The target is a periplasmic heavy metal sensor from unclassified Candidatus Rokubacteria, possibly a single domain of it.

Target sequence: MRALIWVLLTGTSLLAGSAAAQTHGSSPAHGGAAPGHTAGHPQGHIEALRCEERFEEVVRQGLGFGMAFTADRNGYPGPTHVLELRERLRLTSEQEGRVRALVAAMHAESRPAGAALLEAEARLRALFETKRAAEESLQAQVAESERLRAGLRLVHLRYHLRTREILTEAQRAVYHAARWDASR

Starting binder: MTKEEVLEEVKKIYLKKAKEAGESEEEVKKTVELLEANLPLVTLEDLKELKKMAKEPDGVKWVKNFAETE

In silico complex, binder last:
């Protein structure tokens, strides 16, 4: 229980249990569990609330969260970043149109997936707020939240797979160099 | 080390290097906020790799790119 609360308070799995138990159901006293802070100041509580609000905004917008880092770094470019680099990559008009369609499709999938995750997190929070949490229902709700979290990550990874198909090998090398190579 | 502990070390390294590189306060705040928001969705292994990258001369660039990866 303490390890789960710690993880949830710090934002690691916060979204389900932390948000329900720690940030919405009680005063924001969660900063007291972070020994690296100057303890006893309300700054830690304010920062925890801002982090949760930022996370909900990012998820609701369907934005990336570093979830596709391993793909991006290993030759599977992200469609948004391909557009950012379109001039360096010398995208043809056809390639640019296809990548813009992938960005739109990715967000069309990620926004509902994010909304479903936030709804599942709200249901988990409600179990504690209404004092109806029980072992079996808690296990089921946590499993649902984790399934939805994995699904959101899969959306982003899928669009890295699809974006790789649009670029040439030479363009993928330029992409990687721009994002991850050391400067000289 | 836990994900939170590794993230705090990444933030400390990034804040120092970004200030030395003259990054705007707005850019630094955006990057830190994204890193914090990303924590529930990233793996401990990716964060450990990011910490190694943050220590390198291009660490500011790589931390920003990590945080913004969609």
């Amino acid at each position: 229980m303490r390890a789960l609360i710690w993880v949830l308070l710090t934002g690691t799995s916060l979204l389900a249990g932390s948000a329900a138990a720690q940030t919405h159901g009680s005063s924001p006293a969660h900063g007291g569990a972070a020994p690296g802070h100057t303890a006893g100041h309300p700054q830690g509580h304010i920062e925890a609330l801002r982090c949760e609000e930022r996370f909900e905004e990012v998820v609701r917008q369907g934005l990336g969260f570093g979830m596709a880092f391993t793909a991006d770094r290993n030759g599977y470019p992200g469609p948004t970043h391909v557009l950012e680099l379109r001039e360096r990559l010398r995208l043809t008009s056809e390639q640019e149109g296809r990548v813009r369609a992938l960005v739109a499709a990715m967000h069309a999938e990620s926004r509902p997936a994010g909304a479903a995750l936030l709804e599942a997190e709200a249901r988990l929070r409600a179990l504690f707020e209404t004092k109806r949490a029980a072992e079996e229902s808690l296990q089921a709700q946590v499993a649902e939240s984790e399934r939805l979290r994995a699904g959101l990550r899969l959306v982003h990874l899928r669009y890295h797979l699809r974006t790789r198909e649009i670029l040439t090998e030479a363009q993928r090398a330029v992409y990687h160099a721009a994002r991850w190579d050391a400067s000289r | 080390m836990t994900k939170e502990e590794v993230l705090e070390e990444v933030k400390k390294i990034y804040l120092k290097k970004a200030k030395e590189a003259g990054e705007s306060e707005e850019e630094v705040k955006k990057t830190v906020e994204l890193l914090e928001a990303n924590l529930p969705l990233v793996t401990l292994e990716d964060l450990k790799e990011l910490k190694k990258m943050a220590k390198e001369p291009d660490g500011v660039k790589w931390v920003k790119n990590f945080a913004e990866t969609e």

None of these binders has been made or tested, so every structure and outcome is a prediction.

Q: With the starting binder as the baseline, is mutating glutamate 68 to arginine a predicted gain or loss for binding?

A: Seemingly a loss. Either residue hydrogen-bonds through its backbone to target His81, but the binder shifts and its Glu70 loses target Met106, His107 and His156. The charge reversal may unsettle the binder's tail.

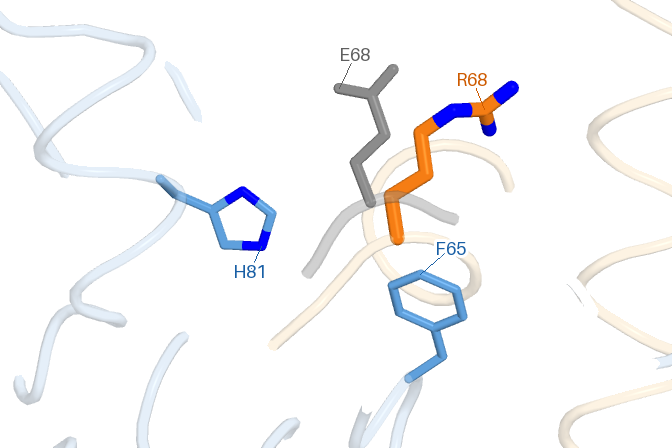
Glutamate 68 to arginine near target Phe65 and His81, with the old side chain gray, the new one orange and the target blue. The close-ups each come from a single predicted structure, whose polar contacts are dashed; the description keeps to bonds found in a majority of the models.

Q: Is leucine 34 to alanine, with aspartate 58 to histidine and glutamate 70 to serine, predicted to be better, worse or the same?

A: Worse. Ala34 loses a faint touch on target Val58, and His58 drops the hydrogen bonds to target Ser183. Ser70 keeps only a backbone bond to target His81. Any of these losses could be responsible.

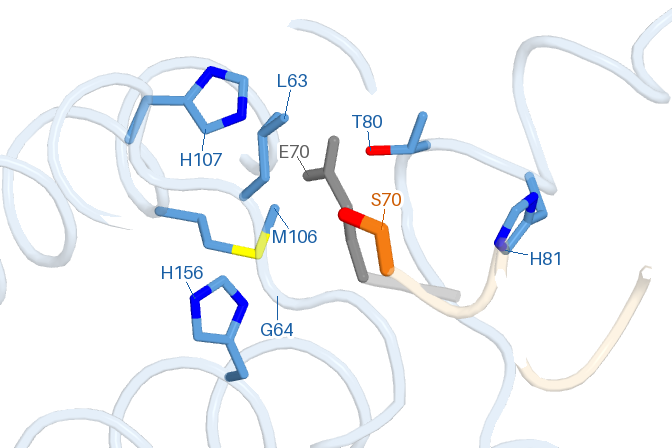
Glutamate 70 to serine, with target Thr80, His81 and His107.

Q: We need to at least match the baseline. Do lysine 30 to glutamate, alanine 67 to valine and glutamate 70 to aspartate clear that bar?

A: Yes, they surpass it in the model and are carried forward. Position 30, previously without steady contact, forms a salt bridge with target Arg54, and Val67 brushes target Phe65 and Gly66. The shorter Asp70 trades target His107, His156 and His160 for backbone bonds at target Gly64 and Thr80. The credit cannot be divided.

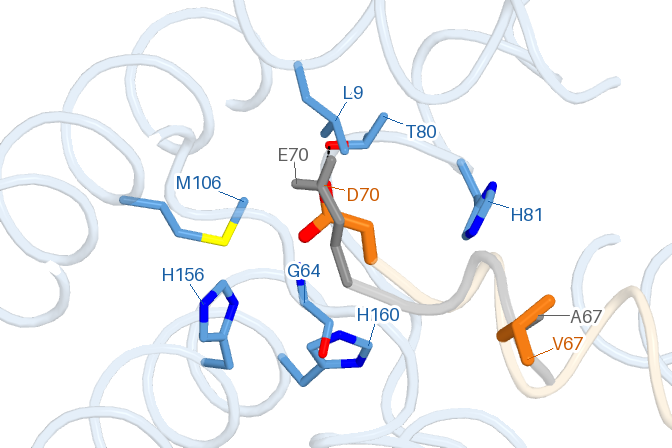
Glutamate 70 to aspartate and alanine 67 to valine, with target Gly64, Thr80 and His81.

Q: Would phenylalanine 66 to leucine, in the binder's fourth helix, be worth keeping?

A: No, predicted binding declines. Leucine still rests against target Phe69 but loses the packing and backbone bond at target Gly66, and the binder's Pro40 leaves target Phe55. The flat ring probably helps seat the binder.

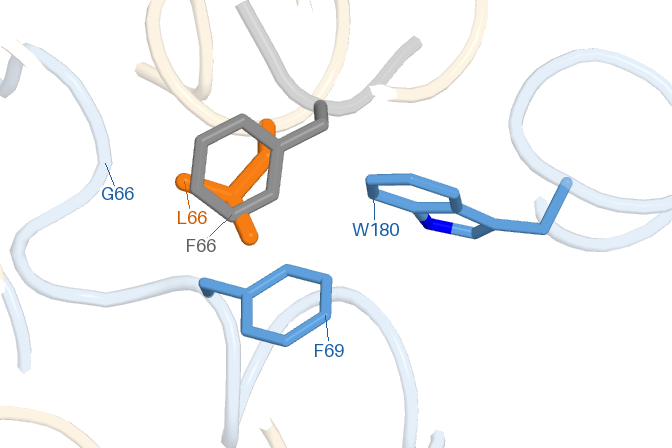
Phenylalanine 66 to leucine, with target Gly66, Phe69 and Trp180.

Q: Is lysine 64 to histidine a gain or a loss?

A: A predicted gain, so it joins the baseline. Neither residue steadily touches the target here. The binder's Phe66 gains packing on target Phe65 while other contacts lapse, which leaves the improvement unexplained.

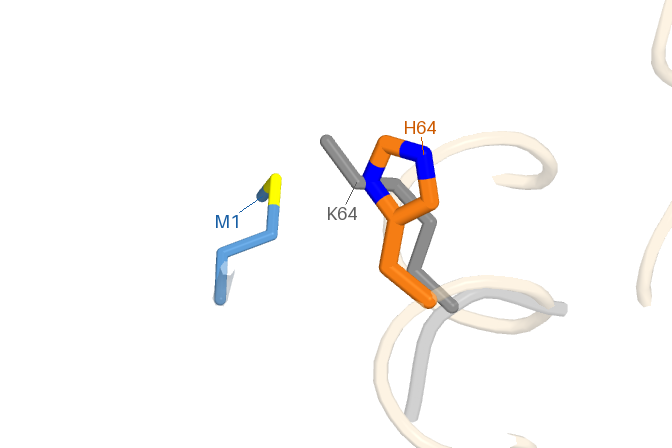
Lysine 64 to histidine, with target Met1.

Q: Does glutamate 33 to tyrosine, in the second helix, leave binding better, worse or unchanged?

A: Worse, by prediction. The glutamate lightly touches target Arg50 and Arg54, whereas tyrosine finds no steady partner and the binder shifts. Even a loosely held negative charge may be useful beside these arginines.

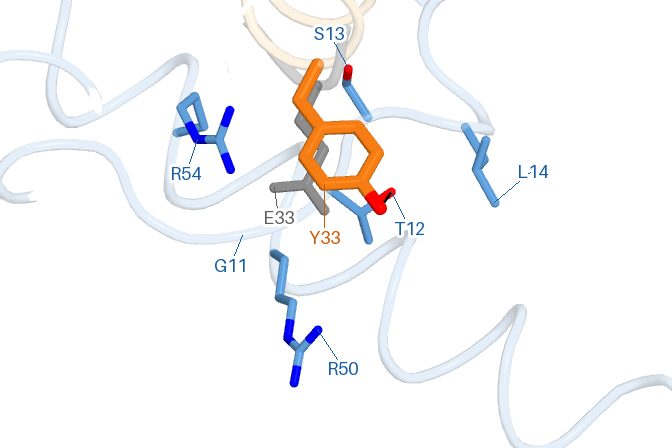
Glutamate 33 to tyrosine, with target Arg50 and Arg54.

Q: Does aspartate 70 to tryptophan at least equal the baseline?

A: No, it is predicted to fall far short. The ring lies against target Leu63, Met106, His107 and His156, but the hydrogen bonds to target Gly64, Thr80 and His81 disappear. Added bulk apparently cannot replace that polar anchoring.

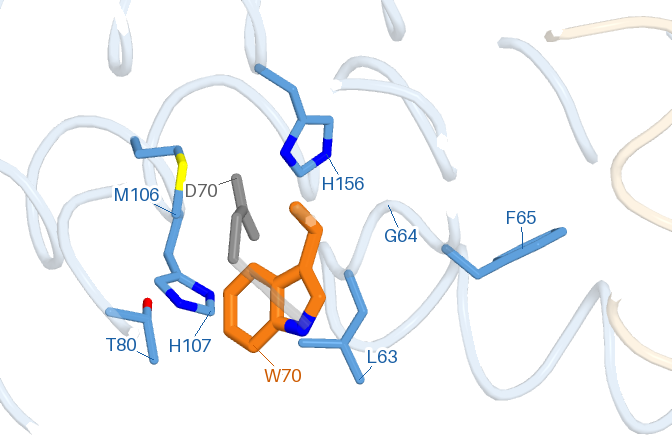
Aspartate 70 to tryptophan, with target Leu63, Thr80, Met106 and His107.

Q: Would histidine 64 to lysine with aspartate 70 to phenylalanine be worth adopting?

A: No, modelled binding drops sharply. Lys64 makes no steady contact, though it undoes an earlier gain. Phe70 packs around target Leu63 and His81 but gives up the bonds to target Gly64 and Thr80. The resemblance to tryptophan suggests the ring does much of the damage.

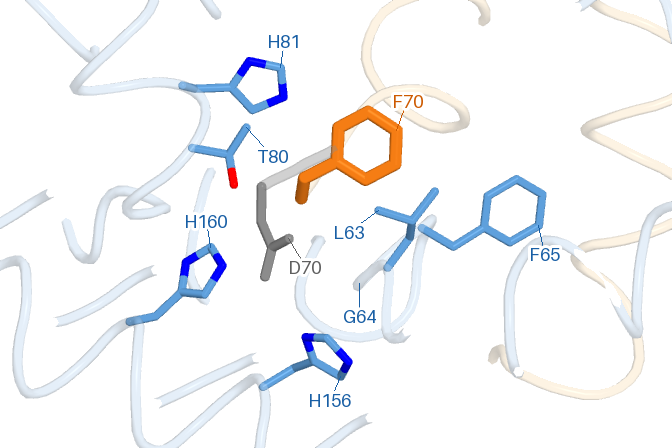
Aspartate 70 to phenylalanine, with target Leu63, Gly64, Thr80 and His81.

Q: Do lysine 29 to glutamine and asparagine 38 to valine add up to a gain or a loss?

A: A computed gain, and both enter the baseline. Neutral Gln29 removes a positive charge beside target Arg50, plausibly easing repulsion. Val38 leaves target Phe55 and Val58 but keeps a nonpolar contact with target Phe65, which the binder's Leu34 now joins. Either mutation could be the helpful one.

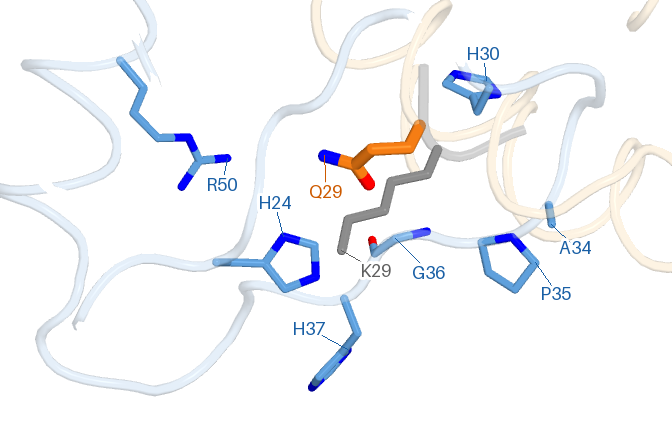
Lysine 29 to glutamine, with target His37 and Arg50.

Q: How does glutamate 36 to histidine with tryptophan 62 to phenylalanine compare with the baseline?

A: It is predicted to be worse. His36 presses on target Cys51, which glutamate only grazes. The smaller Phe62 retains target Trp180 and Asp181 but loses Ala182. This round cannot separate the two effects.

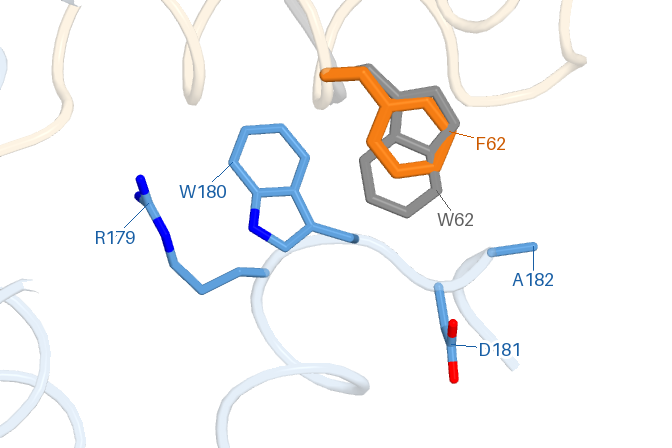
Tryptophan 62 to phenylalanine, with target Trp180, Asp181 and Ala182.

Q: Does aspartate 58 to asparagine, in a binder loop, clear the bar?

A: No, it falls short in the prediction. Aspartate hydrogen-bonds to the side chain and backbone of target Ser183, while asparagine merely rests on target Ala182. Their sizes are similar, so the charged carboxylate probably matters.

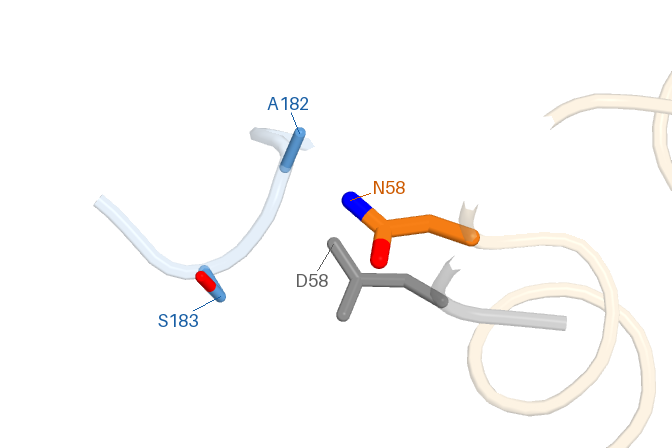
Aspartate 58 to asparagine, with target Ala182 and Ser183.

Q: Is glutamate 36 to histidine worth keeping on its own?

A: No, expected binding declines. Histidine again packs on target Cys51, but the binder moves and its Asp70 loses a hydrogen bond to target His107. A closer local fit may carry a distant cost, and this mutation could account for the paired loss earlier.

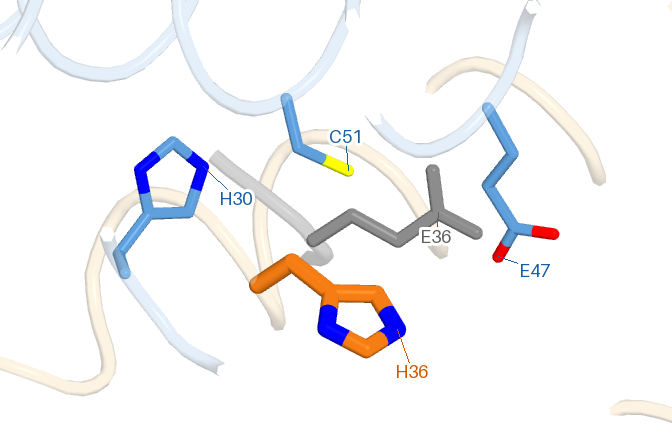
Glutamate 36 to histidine, with target His30, Glu47 and Cys51.

Q: Gain or loss for serine 24 to proline, tryptophan 62 to aspartate and aspartate 70 to glutamate together?

A: A predicted loss. Position 24 has no steady contact either way. Asp62 holds target Trp180 but loses Asp181 and Ala182. Glu70 preserves the backbone bonds while dropping side-chain bonds to target Thr80 and His107. No single mutation can be blamed.

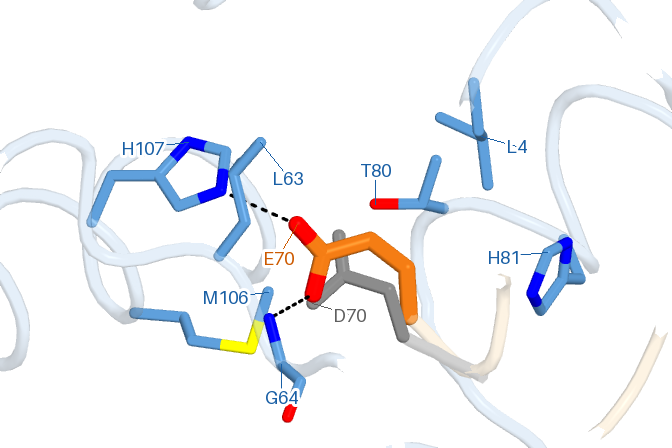
Aspartate 70 to glutamate, with target Gly64, Thr80, His81 and His107.

Q: Is phenylalanine 66 to isoleucine better, worse or the same?

A: Far worse, as modelled. Isoleucine touches target Phe69 and Trp180 but, like leucine, lets go of target Gly66. The binder's second helix shifts, breaking the salt bridge from its Glu33 to target Arg50. Hydrophobicity alone seems insufficient without the ring's shape.

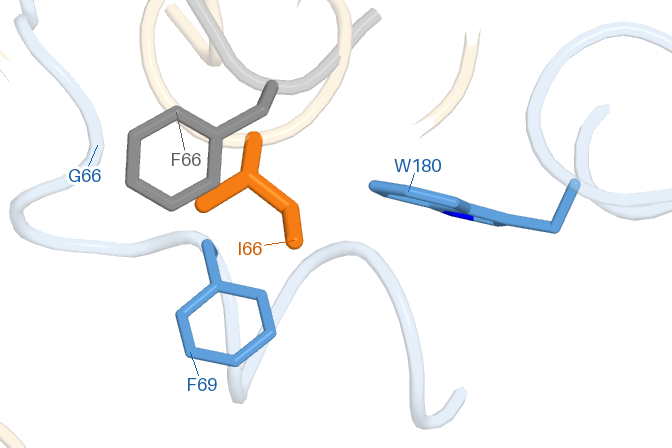
Phenylalanine 66 to isoleucine, with target Gly66, Phe69 and Trp180.

Q: Does alanine 21 to lysine hold level with the baseline?

A: Yes, it roughly matches it in predicted binding, though it is not carried forward. This first-helix position has no steady target contact with either residue, which probably explains the tolerance.

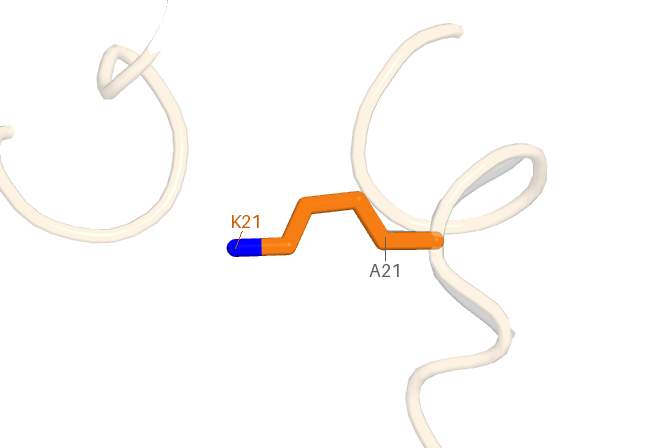
Alanine 21 to lysine, with no target residue near enough to draw.

Q: Would glutamate 27 to aspartate, glutamine 29 to lysine and asparagine 65 to serine be worth adopting?

A: No, computed binding declines. Asp27 loses a backbone bond to target Arg2, and Lys29 puts positive charge back beside target Arg50. Ser65 keeps its hydrogen bonds to target Arg179 but no longer packs against it. Each could contribute.

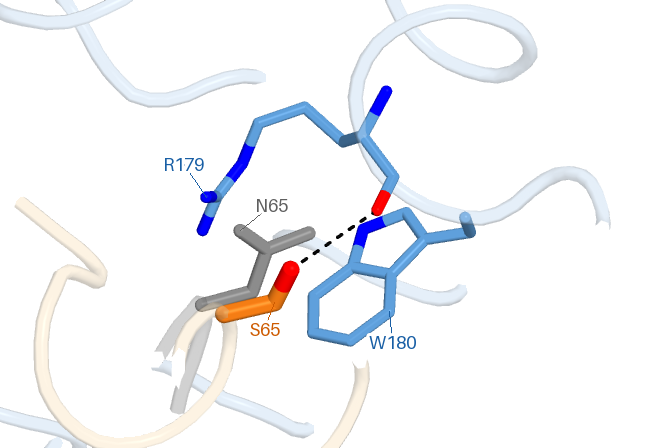
Asparagine 65 to serine, with target Arg179 and Trp180.

The best design, predicted to bind far better than the start, carries Gln29, Glu30, Val38, His64, Val67 and Asp70.

Final binder: MTKEEVLEEVKKIYLKKAKEAGESEEEVQETVELLEAVLPLVTLEDLKELKKMAKEPDGVKWVHNFVETD

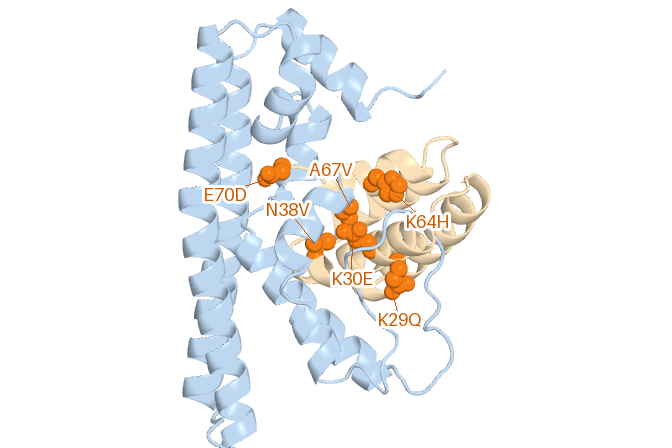
The final complex, target pale blue and binder pale orange, with side chains that differ from the start as orange spheres.

Q: What does this target want from a binder?

A: The predictions favor a nonpolar center with polar anchors around it. The binder's Leu34, Val38, Pro40 and Leu41 cover the patch formed by target Phe55, Phe65 and Met67. Its aromatic Phe66 sits on target Gly66 and Phe69, and its large Trp62 on target Trp180 through Ala182.

Around them, the models favor acidic binder residues: Asp70 bonded to target Gly64, Thr80, His81 and His107, Asp58 at target Ser183, and Glu33 facing target Arg50 and Arg54. The binder's Glu68 and His64 both meet target Arg2 in the final model, and its Asn65 holds target Arg179.

The predictions argue most strongly against bulky rings at binder position 70 and branched aliphatic residues at 66. They also discourage removing the acids at 33, 36, 58 and 68 and, less certainly, placing positive charge at 29 or 30 near the target's arginines.